The surface covered here is the exposed edge of a β-sheet, flanked on one side by a proline-rich loop with a phenylalanine and on the other by a tail carrying arginine. It offers open backbone for strand pairing, greasy patches for packing and a few charges. It belongs to a DUF4469 domain-containing protein from an unclassified Candidatus Rokubacteria, and the sequence shown may be only one of its domains. The binder is a 63-residue miniprotein that lays a strand along the edge and a helix across the proline-rich side. All structures and binding changes described here are a computer model's predictions, not observations.

Target sequence: MDEQTGGPYLHFAVFCENVIEDKQGVLSLIRIIDRTVLTAAGPDAPEKMPPFPFSATIALGFKSGFAKGSWQVRIRPTNPDGQPLPEVSLPMQLEGDDRGQNIVLPVQLTLEQEGLYWFDVFVADALVTRMPFRVVYQRVSIRR

Starting binder, the first current lead: SPVYVVLKRYPIGEKVNLPDELDPDKLEDGTVLVEVDADDPNFNETLMAKGAAAMAARRASLQ

Structure prediction before any mutation:
Amino acid sequence: MDEQTGGPYLHFAVFCENVIEDKQGVLSLIRIIDRTVLTAAGPDAPEKMPPFPFSATIALGFKSGFAKGSWQVRIRPTNPDGQPLPEVSLPMQLEGDDRGQNIVLPVQLTLEQEGLYWFDVFVADALVTRMPFRVVYQRVSIRR
Amino acid sequence: SPVYVVLKRYPIGEKVNLPDELDPDKLEDGTVLVEVDADDPNFNETLMAKGAAAMAARRASLQ
């Protein structure tokens, strides 16, 4: 059966504001998010979204199943125009069975346009998930 | 005149009510706020620098 010969399996894939790992290696995922709103207020707020620095953390969890050894994980972002952004590639080590590996990856980018970003996650060249991240820009007045 | 720039992050599937006004004195927890003079000749550069500092401070507050 495919389940008995399969793996690795995705356990979770999220963007967080932060990830804390305690001394025992247990993760705490702090504020799981997938949408950012940039709001500019004032009579001279820019009509077009200005560049703004953004940081978050990707947390991925994998379970081995029957997978053993070194497995390549690739994360490929795509901006709202469909253009690829720089890819990250890293190995993970799997021991089989119910064992797995968590990956904590800081992400820093400059937001320059609104729309939907996708972060495609591959294991050994197979797409295992797509992580959406939406950016919205708005202009508002100041309330006093 | 000042331009206030606020970044706020939301979970997937949540309905986002986007207000038509900002009160810089009544910000929700978890927002990142910076202020840049609209006449700053380096507006984008100043916004990037202040934004980076504010994002770093926010991350530190979550530890």
């Amino acid at each position: 059966m495919d389940e008995q010969t399969g793996g690795p399996y995705l356990h979770f894939a999220v963007f967080c504001e932060n990830v804390i790992e305690d001394k025992q290696g247990v993760l705490s995922l702090i504020r799981i998010i997938d949408r950012t709103v940039l709001t500019a207020a004032g009579p001279d707020a820019p009509e077009k979204m200005p560049p703004f620095p953004f940081s978050a953390t990707i947390a991925l969890g994998f379970k081995s199943g029957f997978a053993k050894g070194s497995w390549q994980v690739r994360i490929r972002p795509t901006n709202p125009d469909g253009q690829p952004l720089p890819e990250v590639s890293l190995p993970m080590q799997l021991e089989g069975d119910d064992r797995g590996q968590n990956i904590v990856l800081p992400v820093q980018l400059t937001l320059e346009q609104e729309g939907l970003y996708w972060f495609d996650v591959f294991v050994a060249d197979a797409l295992v998930t797509r992580m959406p991240f939406r950016v919205v820009y708005q202009r508002v007045s100041i309330r006093r | 005149s000042p331009v206030y720039v606020v970044l706020k992050r939301y979970p997937i599937g949540e309905k986002v009510n986007l207000p038509d006004e900002l009160d810089p004195d009544k910000l929700e927890d978890g927002t990142v706020l910076v202020e840049v003079d609209a006449d700053d000749p380096n507006f984008n550069e100043t916004l990037m620098a202040k934004g980076a500092a504010a994002m770093a401070a926010r991350r530190a507050s979550l530890q």

The first step makes two loop substitutions, Asp20 to Asn and Pro24 to Thr. Asp20 shares a backbone hydrogen bond with the target's Ser141, and Pro24 packs on the target's Ile142. The pair is predicted to be neutral, so the current lead stays. Asn20 only grazes Val140 and Ser141, and Thr24 has no lasting contact. Presumably these spots contribute little, since both lose contacts at no clear cost.

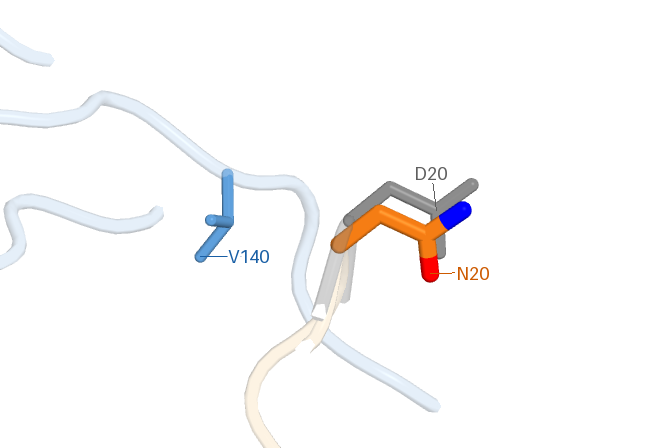
Binder Asp20 to Asn beside the target's Val140, with the old side chain gray, the new one orange and the target blue. Throughout, dashed lines are the polar contacts of just the one model drawn; the discussion ignores those that don't recur across predictions.

Next come Ile12 to Leu and Pro24 to Ser. Ile12, in the loop after the strand, packs on the target's Asp34; Pro24 sits against Ile142. This step is predicted to be deleterious, and the lead is kept. Leu12 still packs on Asp34, while Ser24 makes only slight contact with Arg143. The contacts don't explain the drop, because Thr24 also lost Ile142 without harm.

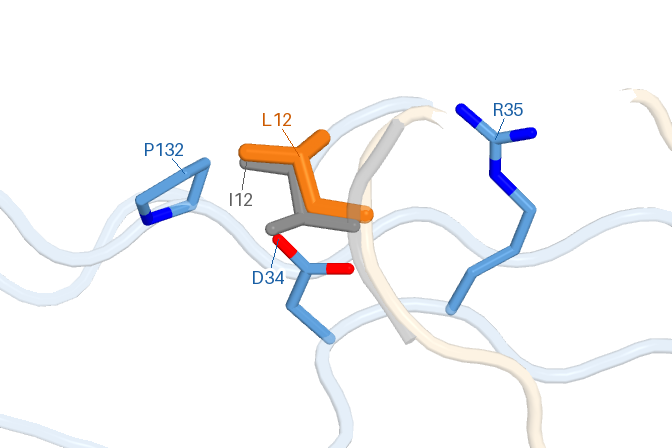
Binder Ile12 to Leu, near the target's Asp34, Arg35 and Pro132.

The third step changes the start of the binder's strand: Val3 to Met and Tyr4 to Glu. Val3 packs on the target's Asp44 and Ala45. Tyr4 pairs backbone to backbone with Ala41, packs on Ile142 and hydrogen-bonds to Arg144. Together the substitutions are predicted to be strongly deleterious, and neither is carried forward. The model cannot place the variant reliably, so its contacts can't be read. One likely factor is the swap of a large aromatic ring for a charged side chain beside Ile142.

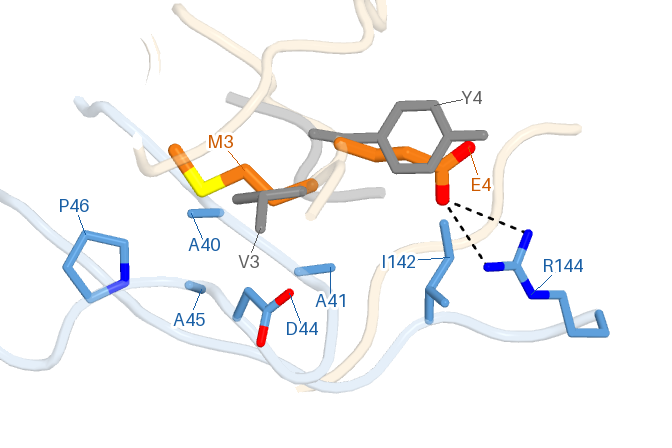
Binder Val3 to Met and Tyr4 to Glu, near the target's Ala41, Asp44, Ala45, Ile142 and Arg144.

Tyr10 to His is now paired with Asp23 to Leu. Tyr10, at the strand's end, pairs through its backbone with the target's Asp34 and Arg35 and packs on Val37; Asp23 packs on Arg143. The prediction is deleterious, leaving the lead unchanged. His10 keeps these contacts and adds packing on Arg35, and Leu23 still packs on Arg143. Removing a negative charge beside Arg143 may be part of the cost, though binder Arg59 also loses its hydrogen bonds to Glu17 and Asn18.

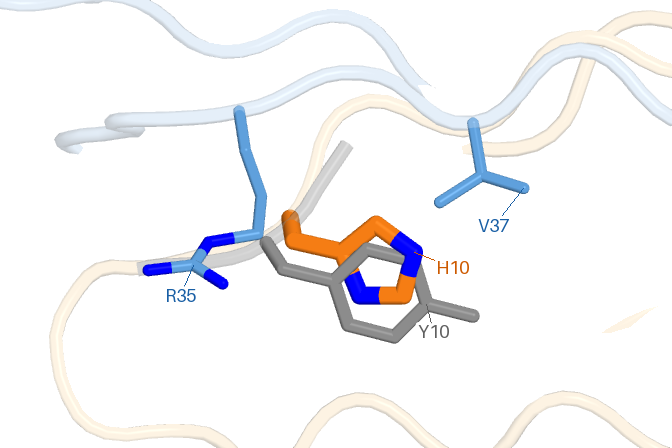
Binder Tyr10 to His, near the target's Arg35 and Val37.

The following step combines Tyr10 to Asp with Met48 to Arg. Tyr10's contacts are as before; Met48, on the helix, packs on the target's Pro51, Phe52, Pro53 and Thr110. This too is predicted to be deleterious and is dropped. Asp10 loses Val37 and the pairing with Asp34, while Arg48 keeps only Pro53. A charged side chain probably suits this greasy, proline-rich patch less well than methionine.

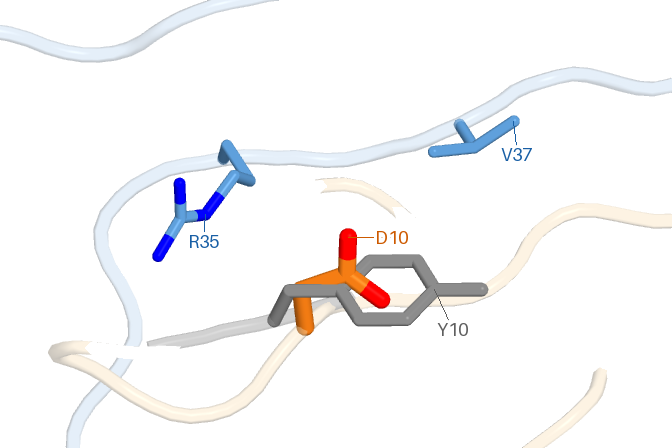
Binder Tyr10 to Asp, near the target's Arg35 and Val37.

Leu22 to Ser and Gly51 to Phe are tried together. Leu22 packs on the target's Ala41 and pairs through its backbone with Ser141 and Arg143; Gly51, on the helix, lies lightly against Phe52 and Pro53. The result is predicted to be strongly deleterious, and the lead holds. Again no trustworthy placement emerges. Plausibly, a small polar serine fills leucine's place poorly, or the bulky phenylalanine crowds the helix; the step cannot separate them.

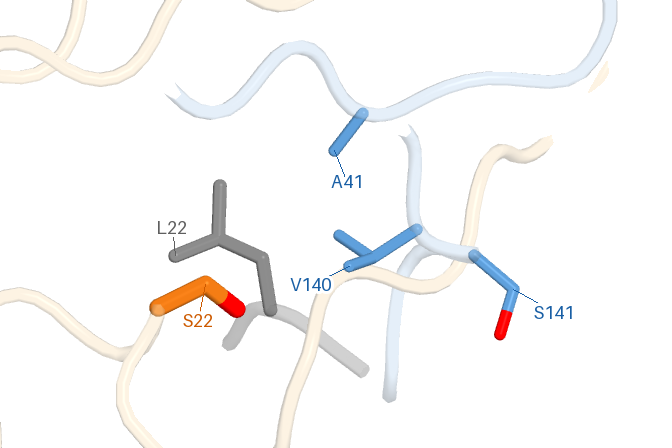
Binder Leu22 to Ser, laid onto the earlier design's pose, near the target's Ala41, Val140 and Ser141.

Two more substitutions follow, Asp20 to His and Leu62 to Gln. Asp20 has its backbone bond with Ser141, and Leu62, near the helix's end, packs on the target's Glu17, Asn18 and Ile30. The pair is predicted to be neutral and is not adopted. His20 just brushes Val140 and Ser141, while Gln62 trades packing for a hydrogen bond to Glu17. That polar contact may offset the lost greasy one.

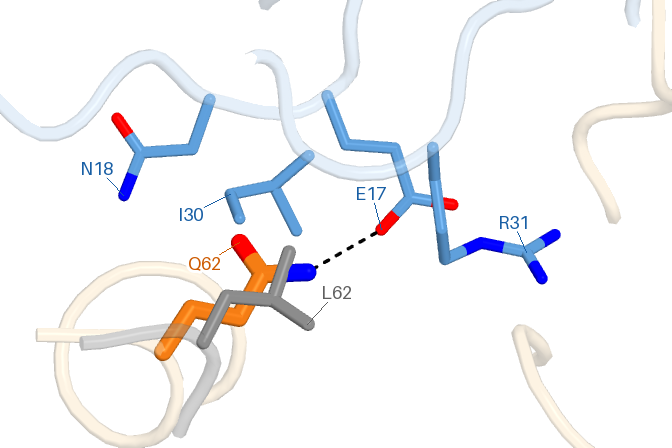
Binder Leu62 to Gln, near the target's Glu17, Asn18, Ile30 and Arg31.

Tyr10 to Phe is joined by Ala38 to Ser, in a loop where Ala38 packs on the target's Asp44. Tyr10 again pairs with Asp34 and Arg35 and packs on Val37. The model calls this neutral, so nothing changes in the lead. Phe10 keeps the pairing and packs on Arg35 and Val37; Ser38 adds a hydrogen bond to Asp44. Tyrosine's hydroxyl seems to matter little, as phenylalanine keeps the ring without it.

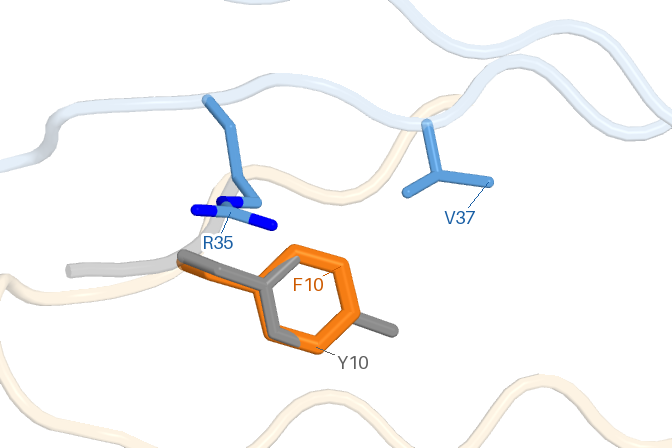
Binder Tyr10 to Phe, near the target's Arg35 and Val37.

Glu21 to Ile and Pro24 to Val alter the loop facing the target's tail. Glu21 packs on and forms a salt bridge with the target's Arg143; Pro24 packs on Ile142. Together they are predicted to be deleterious, and the lead remains. Ile21 packs on Ser141 and Arg143, and Val24 gains contacts with Arg143 and Arg144. Those gains evidently don't compensate, perhaps because Ile21 cannot pair with Arg143's charge.

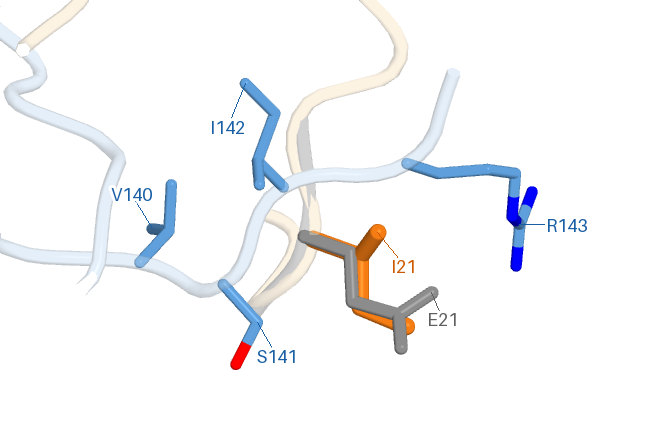
Binder Glu21 to Ile, near the target's Val140, Ser141, Ile142 and Arg143.

The next step takes Tyr10 to Glu and Ile12 to Asn. Tyr10 packs on the target's Val37 alongside its backbone pairing, and Ile12 packs on Asp34. The outcome is predicted to be neutral, and the lead stands. Glu10 gives up Val37 but forms a salt bridge with Arg35, to which Asn12 also hydrogen-bonds. New polar contacts probably balance the lost greasy ones.

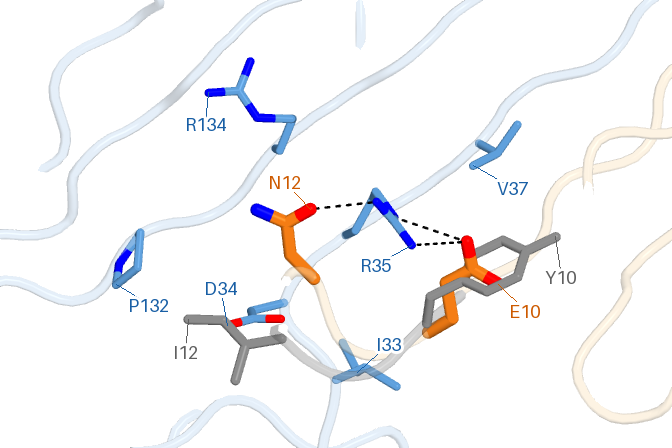
Binder Tyr10 to Glu and Ile12 to Asn, near the target's Asp34, Arg35 and Val37.

Gly30 to Ser and Thr31 to Asp fall in a binder loop where neither original residue holds a lasting contact with the target. This pair is predicted to be beneficial, and both substitutions enter the current lead. Ser30 now hydrogen-bonds to the target's Arg31; Asp31 still makes no steady contact. Elsewhere, binder Asp23 gains a salt bridge with Arg143. A polar serine suits an arginine neighbor, which may account for some of the gain.

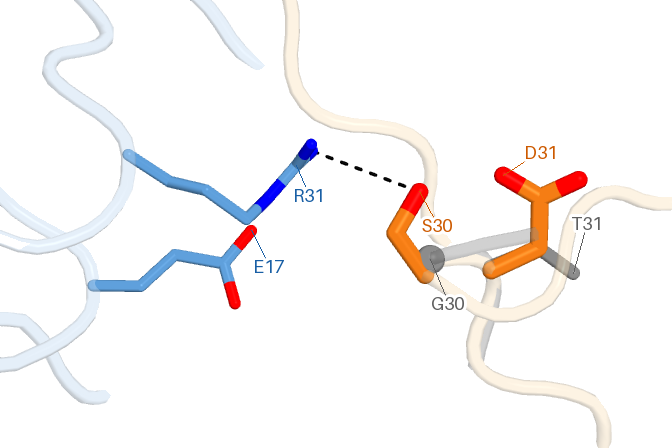
Binder Gly30 to Ser and Thr31 to Asp, near the target's Glu17 and Arg31.

From this new lead, Val5 goes to Phe and Ile12 to Pro. Val5, mid-strand, packs on the target's Leu38 and Phe52; Ile12 packs on Ile32 and Asp34. The step is predicted to be beneficial, and both are kept. Phe5 reaches Leu38, Ala40, Pro46 and Pro50, while Pro12 touches Ile32, Ile33 and Asp34. The larger aromatic ring likely covers more of the greasy surface, though proline's share is unknown.

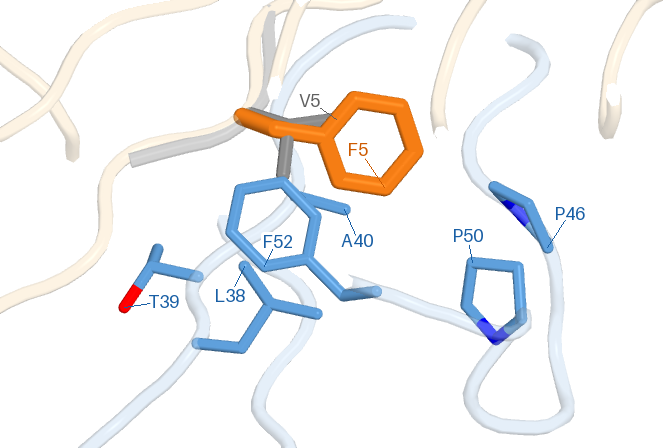
Binder Val5 to Phe, near the target's Leu38, Ala40, Pro46, Pro50 and Phe52.

Ala38 to Phe and Leu47 to Met come next. Ala38 packs on the target's Asp44, and Leu47, on the helix, packs on Pro50 and Phe52. The pair is predicted to be deleterious and is set aside. Both new residues keep the same partners, and binder Phe5 even gains Phe52, so the contacts leave the loss unexplained.

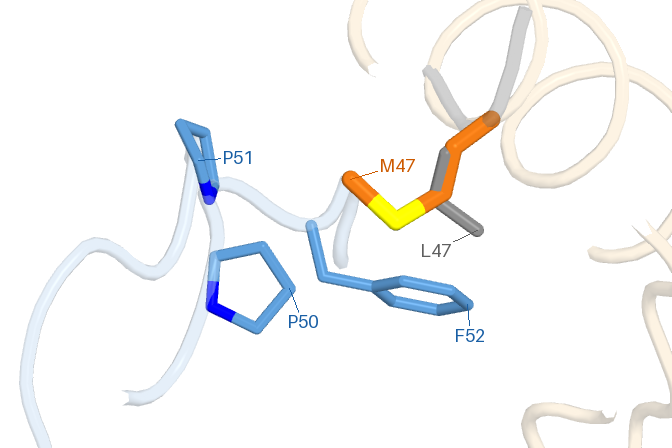
Binder Leu47 to Met, near the target's Pro50, Pro51 and Phe52.

Val3 to Lys is combined with Asp20 to Asn. Val3 packs on the target's Asp44 and Ala45; in this lead, Asp20 merely skims Val140 and Ser141. The prediction is deleterious, and the lead is unchanged. Lys3 and Asn20 keep those contacts, but binder Ser1 loses its hydrogen bond to Asp44. Asn20 was tolerated earlier, so Lys3 is the likelier problem, without being proven so.

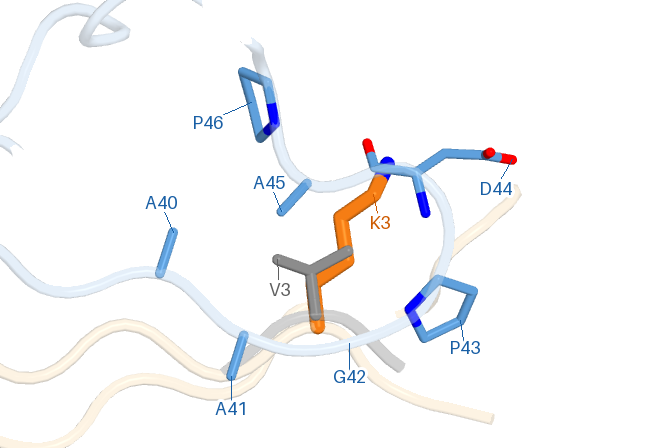
Binder Val3 to Lys, near the target's Pro43, Asp44 and Ala45.

Leu18 to Glu and Lys26 to Arg are both loop substitutions. Leu18 packs on the target's Val37 and Gln138, while Lys26 sits near the like-charged Arg143. This step is predicted to be deleterious and goes no further. Glu18 retains only a faint touch on Gln138, and Arg26 has no steady contact. A charged glutamate is probably a poor replacement for leucine against Val37.

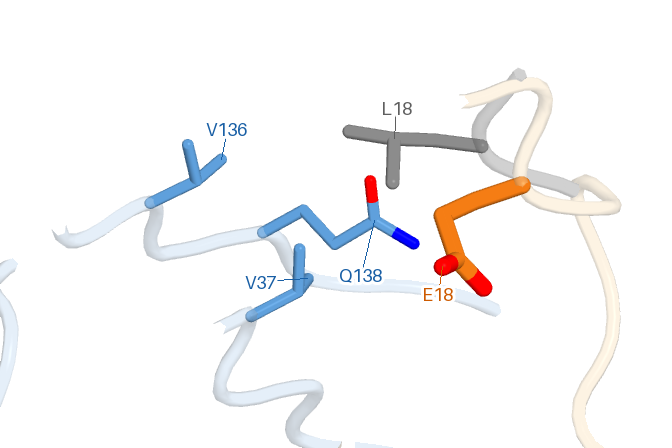
Binder Leu18 to Glu, near the target's Val37, Val136 and Gln138.

Lys8 to Ile is tried with Leu47 to Phe. Lys8 uses its backbone to bond with the target's Thr36 and Val37, and Leu47 packs on Pro50 and Phe52. The pair is predicted to be strongly deleterious, and the lead persists. Ile8 loses the Thr36 bond, whereas Phe47 adds Leu38 and Pro51. Binder Asp23 also loses its salt bridge with Arg143. The extra packing clearly doesn't rescue the design, and the contacts alone don't account for so large a drop.

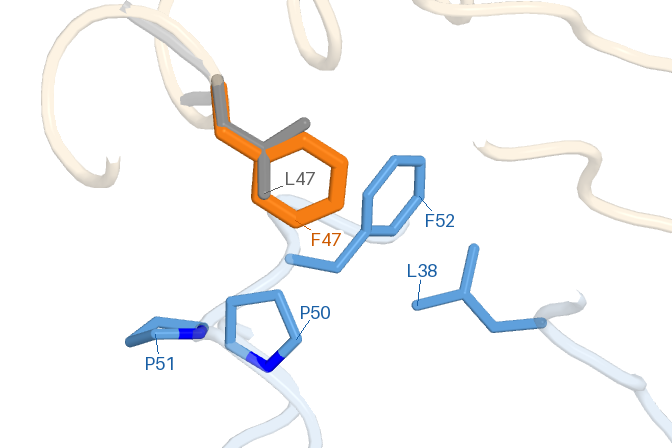
Binder Leu47 to Phe, near the target's Leu38, Pro50, Pro51 and Phe52.

Val6 to His now accompanies Leu47 to Tyr. Val6 pairs through its backbone with the target's Thr39; Leu47 packs on Pro50 and Phe52. The substitutions are predicted to be deleterious, and the lead is retained. His6 keeps its pairing, and Tyr47 adds Pro51 and a hydrogen bond to Pro50's backbone. Yet binder Phe5 loses Leu38 and Asp23 loses its salt bridge with Arg143, so the larger ring may disturb neighboring contacts.

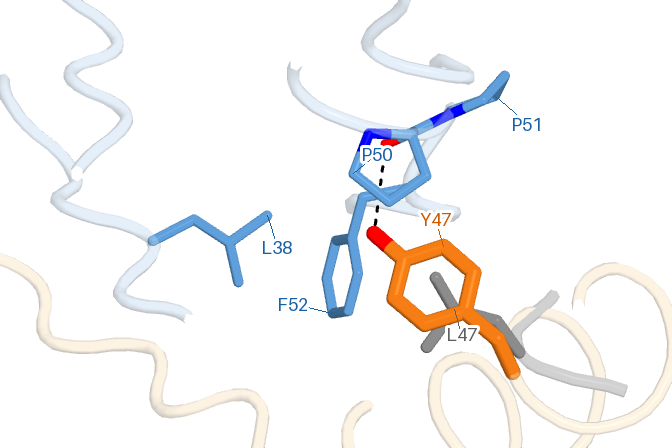
Binder Leu47 to Tyr, near the target's Leu38, Pro50, Pro51 and Phe52.

Arg9 to Ile and Pro11 to Gly change the end of the strand and the loop beyond it. Arg9 forms a salt bridge with the target's Glu17 and packs on Ile33, Thr36 and Phe54; Pro11 lightly meets Ile32, Ile33 and Asp34. Together they are predicted to be beneficial and become part of the lead. Ile9 packs on Glu17, Ile33 and Phe54, and its backbone bonds to Arg31; Gly11's contacts are unchanged. A greasy side chain plausibly suits Ile33 and Phe54, while binder Arg58 still pairs with Glu17.

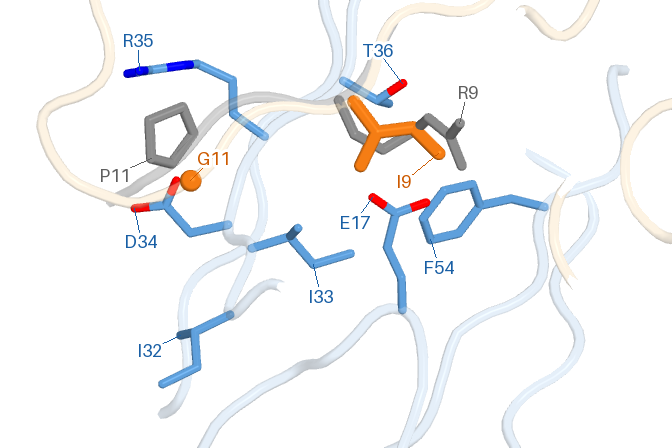
Binder Arg9 to Ile and Pro11 to Gly, near the target's Glu17, Ile33, Asp34 and Phe54.

That lead is the overall best design, predicted to bind far better than the start. It carries Phe5, Ile9, Gly11, Pro12, Ser30 and Asp31.

Best design: SPVYFVLKIYGPGEKVNLPDELDPDKLEDSDVLVEVDADDPNFNETLMAKGAAAMAARRASLQ

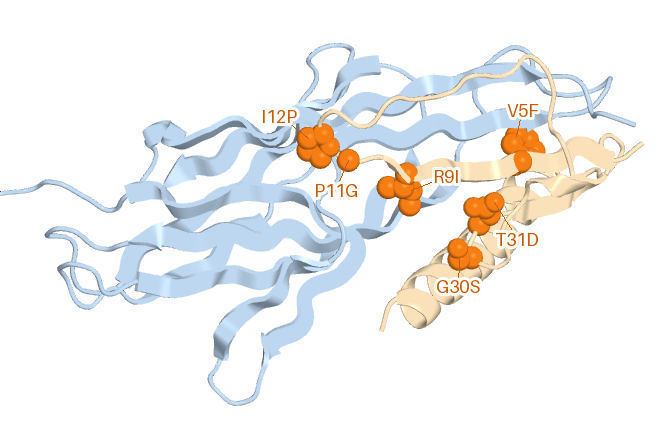
The whole final complex, with the target pale blue, the binder pale orange and the side chains that differ from the start shown as orange spheres.

For this target, the predictions favor a binder strand running along the exposed edge, with its backbone paired to the target's Ala41, Thr39, Val37 and Arg35. Position 5 favors a large aromatic and position 9 a greasy residue, though each arrived with a partner. Position 10 tolerates phenylalanine or, alongside Asn12, glutamate; the pairs containing histidine or aspartate fared worse. On the helix, leucine at 47 looks best left alone, since methionine, phenylalanine and tyrosine all came with losses, and Met48 suits the proline-rich patch better than a charge seems to. In the loops, Leu18 and Leu22 appear to need their greasy side chains, while acids at 21 and 23 suit Arg143. Position 20 is forgiving. What to avoid, with the doubt that paired substitutions leave, is charge at positions 3, 4 and 18, and the assumption that more contacts at position 47 mean stronger predicted binding.